Editing a nanobody against a Phascolarctobacterium metallohydrolase

The target, a D-Ala-D-Ala carboxypeptidase family metallohydrolase from Phascolarctobacterium: MAKYFVQSEFNCRCGCGHTSKALLIDTLDVIRAELGCPIYITSGARCPAHNAAVGGVPDSYHICGLAADCVPDDGDLNRLANIMRQFAPTANILIYYSSGFVHFDLGCGLNGRTLIMD

The starting binder, a nanobody: QVQLVESGGGLVQAGGSLRLSCAASGSTLDRIPMGWYRQAPGKQREVVATSRIRRPPFYADSVKGRFTISRDNDKNTVDLQMNNLKPEDTADYYCRALVRGPDGDLYLYWGQGTQVTVSS

Computed backbone of the complex, before any changes:
């Protein structure tokens, strides 16, 4: 069993204590195990106030604790995104090549997409 | 705030060599993942090489055996030695650092880029 993440890695950056749901963290834990190197979480849960402050959309999955912005240790965004799709077939996977991270969310009930965002 | 400044880009003939340097300021970057990325016109930015924490460096398949990443913690620099350059290596090269701030959160920083042109 892989336990590569601690809850605090997903806490809202404002310090309010809002954090990500276990479903997201457990899913990323399996993805990290297959990736074989660390995944750095640059954004996890966002409380509504913090989400607004950083320009997030009002219905962002960061608010409900089902989204994370992820940076793979090797820097290979494509390999991370491919593994994410393998282990989370319905996830939304948004690749920000120029920014250097992948947004991953377990979106509610939609067929997930892999999109290039910049 | 962390600032990254790239240098060493330029025009070189195929088969030649260049050494890129990325100098970091505004924070101590010891034990921080740093890497070199490149973006050719009309293409997505891609990883070239990453200096990793307590792990061997990562190299993209296209550069293995030709490029070497090295870190100098005393100078707070990460260099990319590029040998046997090919026209397909022509791109803007960017340095990136993943820095843990005093709040415990992780931040991505990019340099402004340096242009490498390899003529055939």
């Amino acid at each position: 069993m892989a336990k590569y993440f601690v809850q605090s890695e997903f806490n809202c950056r404002c310090g309010c204590g809002h954090t990500s749901k276990a479903l997201l963290i457990d899913t990323l834990d399996v993805i990290r195990a297959e990736l074989g190197c660390p995944i750095y979480i640059t954004s996890g849960a966002r409380c509504p106030a913090h989400n607004a402050a950083v320009g997030g959309v009002p219905d962002s999955y960061h608010i409900c604790g089902l989204a994370a912005d992820c940076v793979p240790d090797d820097g290979d965004l494509n390999r991370l995104a491919n593994i994410m799709r393998q282990f989370a077939p319905t996830a939304n996977i948004l690749i920000y090549y120029s920014s250097g991270f992948v947004h991953f969310d377990l979106g509610c009930g939609l067929n997930g997409r892999t999109l290039i965002m910049d | 705030q962390v600032q990254l400044v790239e240098s060493g880009g330029g025009l070189v003939q195929a088969g030649g060599s260049l050494r890129l340097s990325c100098a970091a300021s505004g924070s101590t970057l010891d034990r921080i993942p740093m890497g070199w990325y490149r973006q050719a016109p009309g293409k997505q930015r891609e990883v070239v090489a990453t200096s990793r924490i307590r792990r061997p460096p990562f190299y993209a398949d296209s550069v293995k055996g030709r490029f070497t990443i090295s870190r100098d913690n005393d100078k707070n620099t990460v260099d990319l030695q590029m040998n046997n350059l090919k026209p397909e290596d022509t791109a803007d090269y960017y340095c990136r650092a993943l820095v843990r701030g005093p709040d415990g959160d992780l931040y991505l920083y990019w340099g402004q880029g340096t242009q490498v042109t390899v003529s055939s």

The site spans the target's strand residues Y40, V71 and G100 and several loops, carrying R13, G36 to P38, D73 to D76, and Y97 to S99. The binder meets it with all three CDRs and with framework residues Q44, R45, V47 and W110. Numbering is sequential along each chain and follows no antibody scheme.

All structures and binding outcomes here are computed, and none is measured. Each candidate is made from the incumbent, the best design so far, and compared with it. Edits always name binder residues.

1. F58K and L98G replace a CDR2 ring resting on the target's D74 and a CDR3 leucine lying against its Y40. Versus the incumbent, predicted binding is far weaker. The model finds no reliable docking, so new contacts cannot be read. Both edits give up hydrophobic packing, and either could be responsible.

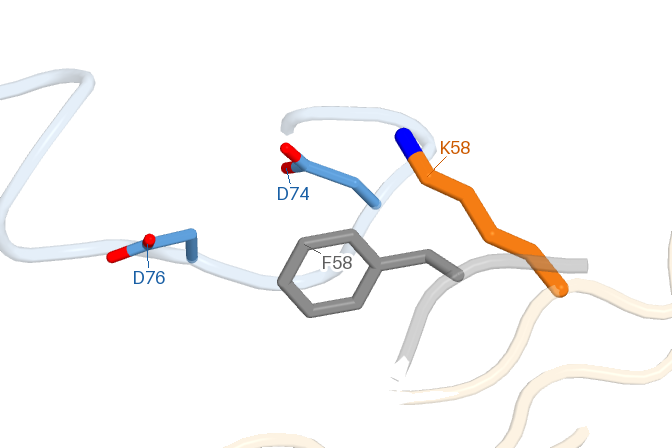
F58K near the target's D74 and D76, with the old side chain gray, the new one orange and target residues blue. Only one of the repeated predictions is pictured each time, with dashes for its possible hydrogen bonds; only those that persist from model to model count as bonds in the text.

2. This candidate combines F58P, L106F and L108K. F58 contacts the target's D74; in CDR3, L106 touches target Y40 and hydrogen-bonds through its backbone to R13, while L108 sits on target V71 and G100. Modelled binding deteriorates sharply, with no dependable pose. A charge on the nonpolar V71 patch is one plausible cost, though the other edits may also contribute.

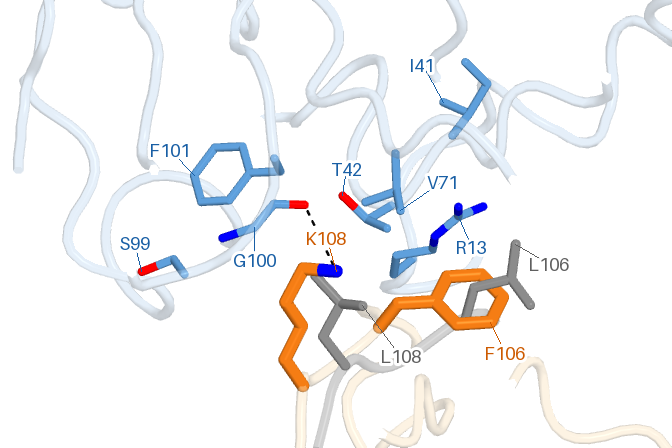
L106F and L108K with target residues including R13, V71 and G100.

3. R52G, P102I and L108F alter a CDR2 arginine salt-bridged to the target's D73, a CDR3 proline with no lasting contact, and the leucine over target V71. Introducing them greatly decreases predicted affinity and leaves the pose uncertain. Glycine cannot keep the salt bridge, but its share of the loss is unknown.

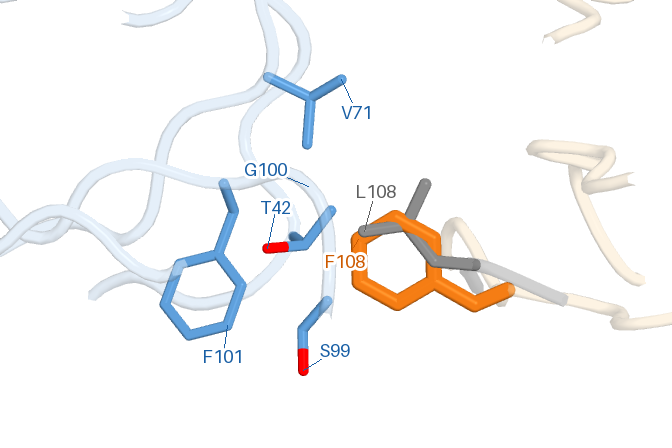
L108F beside the target's T42, V71, G100 and F101.

4. R55D, L106V and L108W change both of those CDR3 leucines and a CDR2 arginine. R55 pairs with the target's D73, lies along C37 and P38, and hydrogen-bonds to the G36 backbone. Relative to the incumbent, this is a much poorer binder in the model, with no trustworthy placement. An aspartate facing target D73 could turn attraction into repulsion, although nothing isolates that effect.

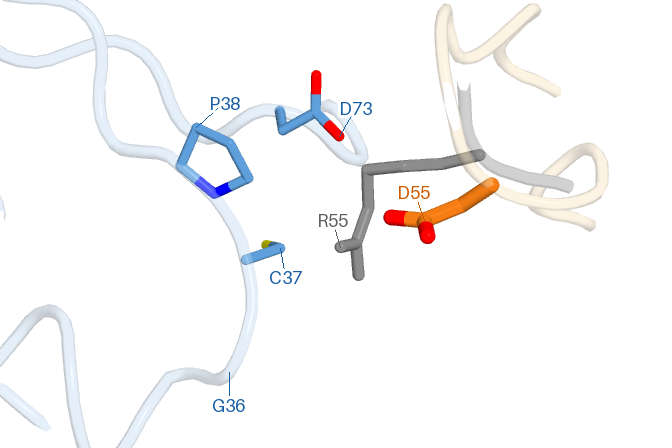
R55D, overlaid on the incumbent's pose, with the target's G36, C37, P38 and D73.

5. L108F now comes alone, putting a ring where leucine meets the target's V71 and G100. I'd call it a heavy loser for predicted binding. No convincing complex emerges, even though the position stays hydrophobic. The space probably suits leucine's size and branching better than a flat ring, and this edit could by itself account for candidate 3.

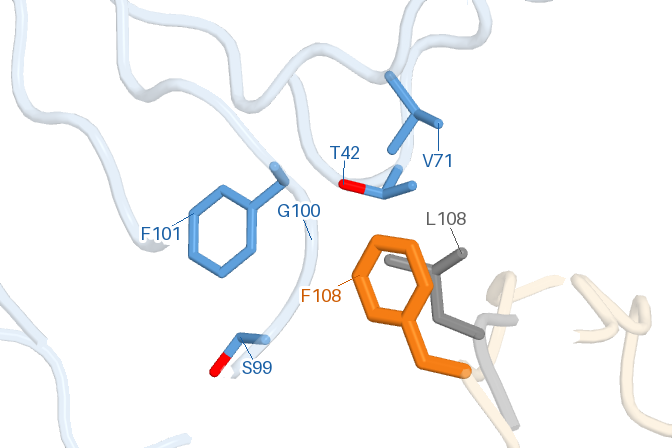
L108F among the target's T42, V71, S99, G100 and F101.

6. Y107H and L108K replace a CDR3 tyrosine leaning on the target's R13 and the leucine over its V71. Against the incumbent, computed binding is much weaker and the docking unresolved. Lysine again seems ill suited to a nonpolar patch, while the histidine's effect cannot be separated out.

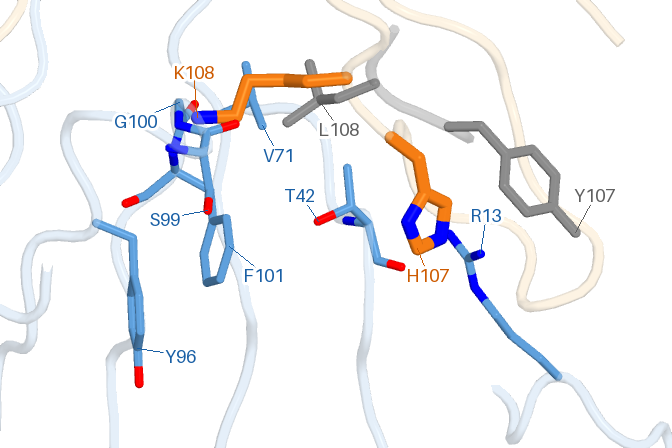
Y107H and L108K, overlaid on the incumbent's pose, near the target's R13, V71 and G100.

7. P33G, T50D and L98Y touch each CDR. P33 and L98 both rest on the target's Y40, and T50 hydrogen-bonds to the backbone of its D74. Predicted binding worsens greatly, and the binder has no settled position. Glycine may loosen CDR1, aspartate may repel the target's acidic loop, and tyrosine may crowd its Y40.

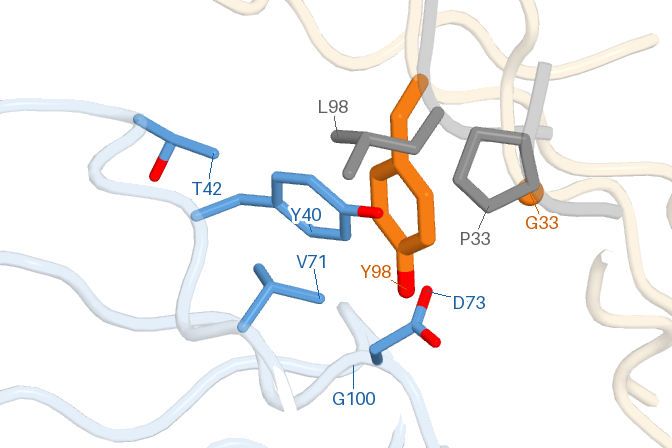
L98Y and P33G with target residues including Y40, V71 and D73.

8. R55L, L98W and D105L replace the binder's partners for the target's D73, Y40 and R13, respectively, the first and last through salt bridges. Introducing them steeply lowers modelled affinity, leaving no credible pose. The candidate removes charge pairs and adds bulk at once, so the cause is ambiguous.

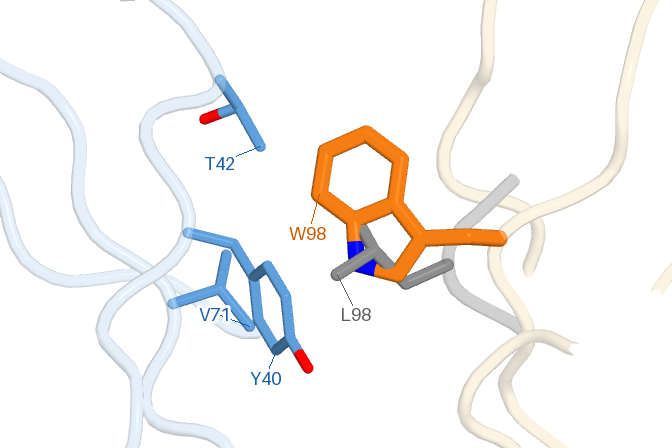
L98W, overlaid on the incumbent's pose, beside the target's Y40, T42 and V71.

9. L98W alone enlarges the side chain lying against the target's Y40. Relative to the incumbent, it makes a far poorer predicted binder, again without reliable docking. Tryptophan is probably too large here, which could suffice to explain candidate 8. Since glycine and tyrosine also appear in losing combinations, a medium aliphatic side chain looks the best fit.

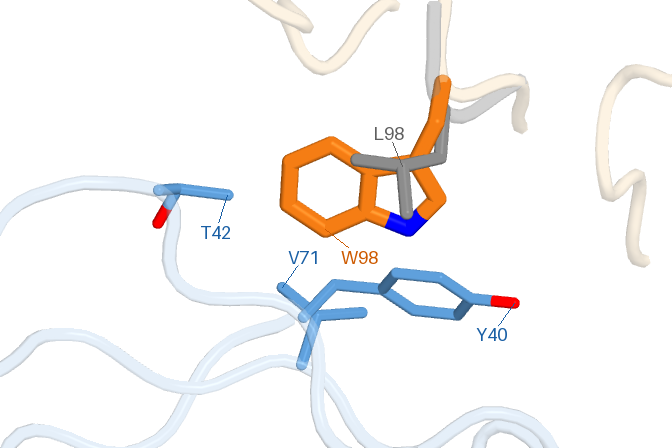
The single edit L98W, overlaid on the incumbent's pose, with the target's Y40, T42 and V71.

10. F58W enlarges the ring that rests on the target's D74. For computed binding, I'd call it a loser by a wide margin. The model cannot place the binder with any certainty. Aromatic character is evidently not enough, and phenylalanine's particular shape may matter.

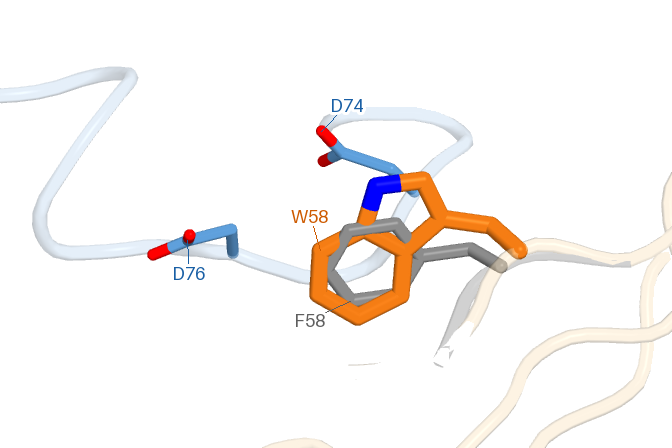
F58W next to the target's D74 and D76.

11. T50P and R55L change CDR2 residues that hydrogen-bond to the target's backbone at D74 and G36, with R55 also pairing with target D73. Versus the incumbent, expected binding is far weaker, and no firm pose results. Neither new side chain can make those polar contacts, and proline may also distort the binder's strand.

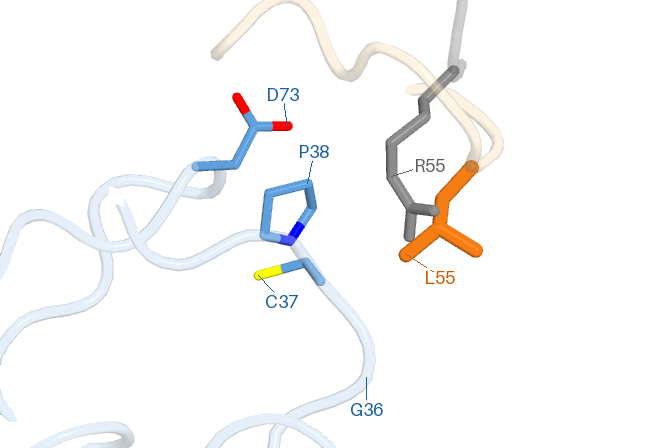
R55L beside the target's G36, C37, P38 and D73.

12. R96Y and Y107R exchange side-chain types within CDR3. R96 only grazes the target's V71 and G100, and Y107 leans on its R13. Modelled binding deteriorates badly, with the docking left in doubt. Arginine at 107 could repel target R13, or tyrosine may not fit at 96.

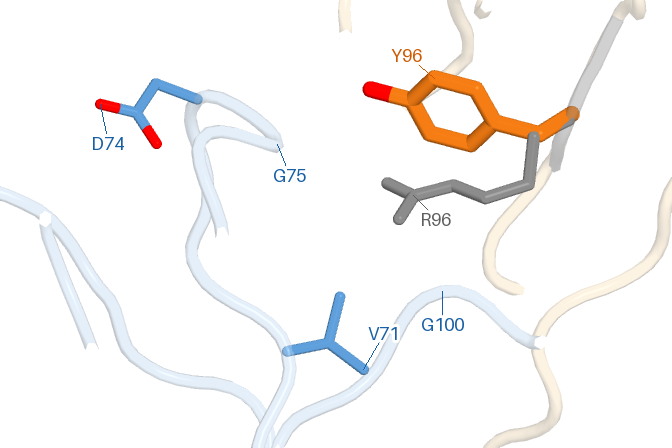
R96Y, overlaid on the incumbent's pose, with the target's V71, D74, G75 and G100.

13. I32K changes a CDR1 isoleucine that has no consistent contact with the target. Introducing it increases predicted affinity, and this candidate becomes the incumbent. K32 now lies against the target's Y40, and the neighbouring P33 gains contact with target D73. Lysine's long, flexible chain probably reaches the ring where isoleucine cannot, while its charged tip can stay in water.

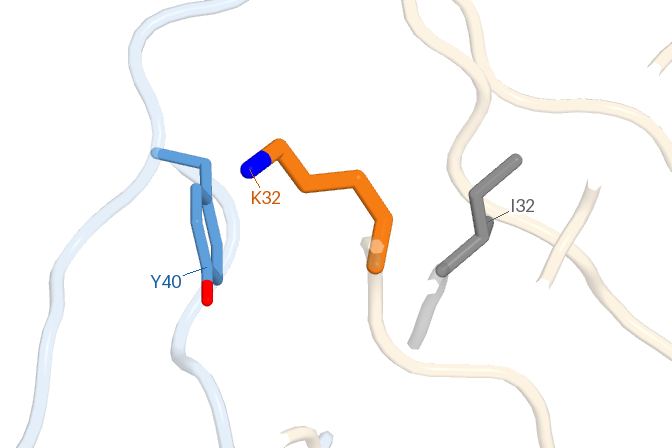
I32K beside the target's Y40.

14. R96G, L98D and L106N all fall in CDR3. R96 brushes the target's V71, G75 and G100; both leucines touch its Y40, and the L106 backbone bonds to its R13. Relative to the incumbent, the result is a much poorer modelled binder with no believable pose. Polar replacements likely strip target Y40 of its hydrophobic cover, though glycine could also unsettle the loop.

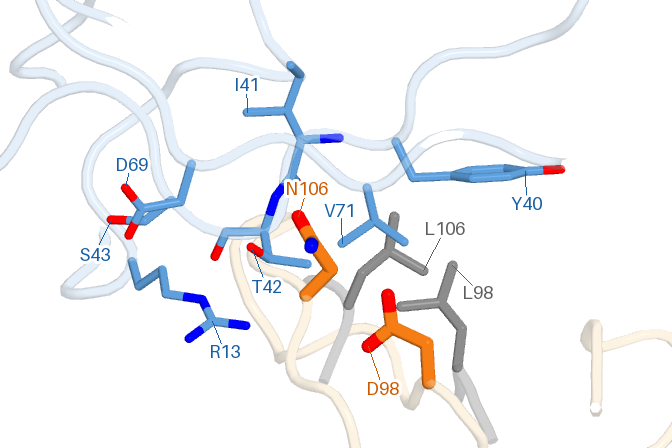
L106N and L98D, overlaid on the incumbent's pose, near target residues including R13, Y40 and V71.

15. L29S in CDR1 and P56R in CDR2 replace residues that make no persistent contact with the target. I'd call the pair a winner for predicted binding, and both edits carry forward into the new incumbent. Neither new residue keeps a contact either, so the contacts do not explain the gain, and neither edit can be credited alone.

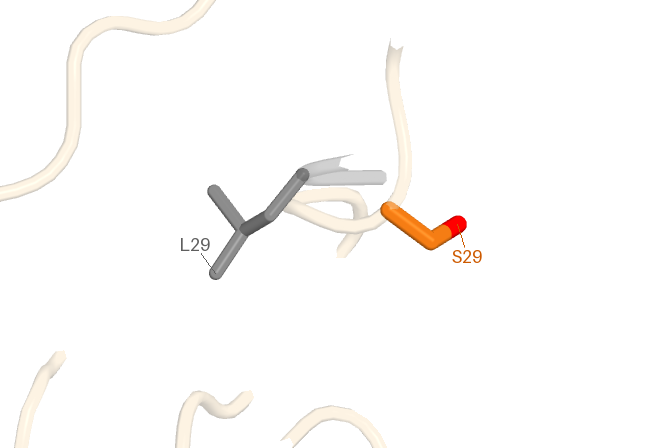
L29S, with no target residue near enough to draw.

16. This candidate carries I53T, D105Y and Y107D. I53 in CDR2 has no regular target contact, D105 forms a salt bridge with the target's R13, and Y107 by now only skims that arginine. Versus the incumbent, predicted binding is stronger, and all three edits are kept. Y105 lies against target R13, D107 takes over the salt bridge, and T53 stays out of contact. The exchange may position ring and acid better around the arginine, but no edit is tested alone. The gain comes despite binder R55 now sitting near the target's like-charged R32.

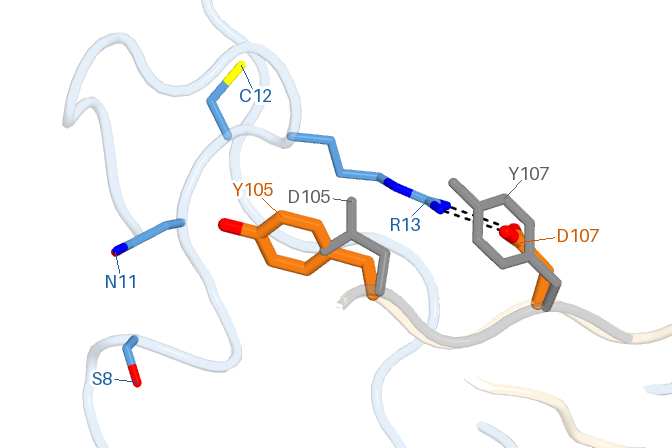
D105Y and Y107D with the target's S8, N11, C12 and R13.

17. F58A removes the ring resting on the target's D74. Computed binding deteriorates markedly, so the incumbent stays. A58 loses that contact and the binder shifts: P33 leaves target Y40 and D73, and Q44 leaves target Y97. Binder K32 now touches target D73 and binder R96 hydrogen-bonds to the target's S99 backbone, but these do not compensate. Given that tryptophan also loses, phenylalanine seems the right size to brace the whole pose.

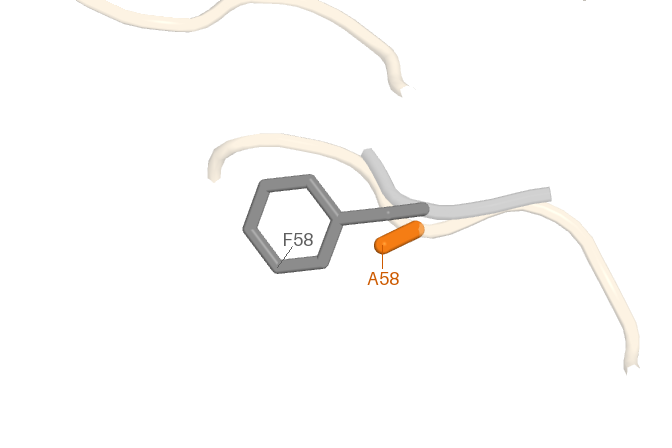
F58A, with the incumbent overlaid on the candidate's pose and no target residue close enough to draw.

The best design overall is candidate 16, carrying L29S, I32K, I53T, P56R, D105Y and Y107D. It is predicted to bind far better than the start, with a confidently modelled interface.

Its sequence is: QVQLVESGGGLVQAGGSLRLSCAASGSTSDRKPMGWYRQAPGKQREVVATSRTRRRPFYADSVKGRFTISRDNDKNTVDLQMNNLKPEDTADYYCRALVRGPDGYLDLYWGQGTQVTVSS

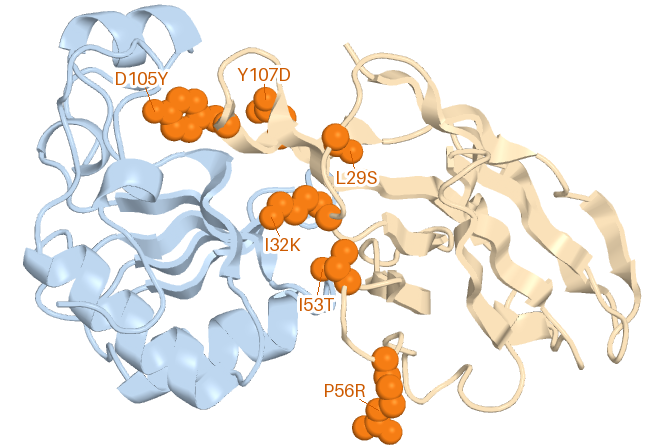
The final complex, with the target pale blue, the binder pale orange and side chains that differ from the start as orange spheres.

For this target, the predictions favor a closely fitted hydrophobic centre with complementary charges around it. The target's Y40 is covered by binder P33, L98 and L106, and benefits from the long side chain of K32. Its V71 and G100 suit leucine at binder position 108, and its D74 suits phenylalanine at 58. The single edits argue against a bulky ring at 98 or 108, and against either tryptophan or alanine at 58.

Around that centre, the favored design offers R52 and R55 to the target's D73, and a hydrogen bond from T50 to its D74 backbone. The target's R13 meets the ring of binder Y105 and the acids D103 and D107. Framework residues Q44, R45 and W110 hold the target's Y97 to S99 loop and V47 rests on its G75 and D76, though none of these is varied. With less certainty, because such edits come only in combinations, the predictions discourage removing the CDR2 arginines at 52 and 55, putting polar side chains at 98, 106 or 108, and facing the target's D73 or R13 with a like charge.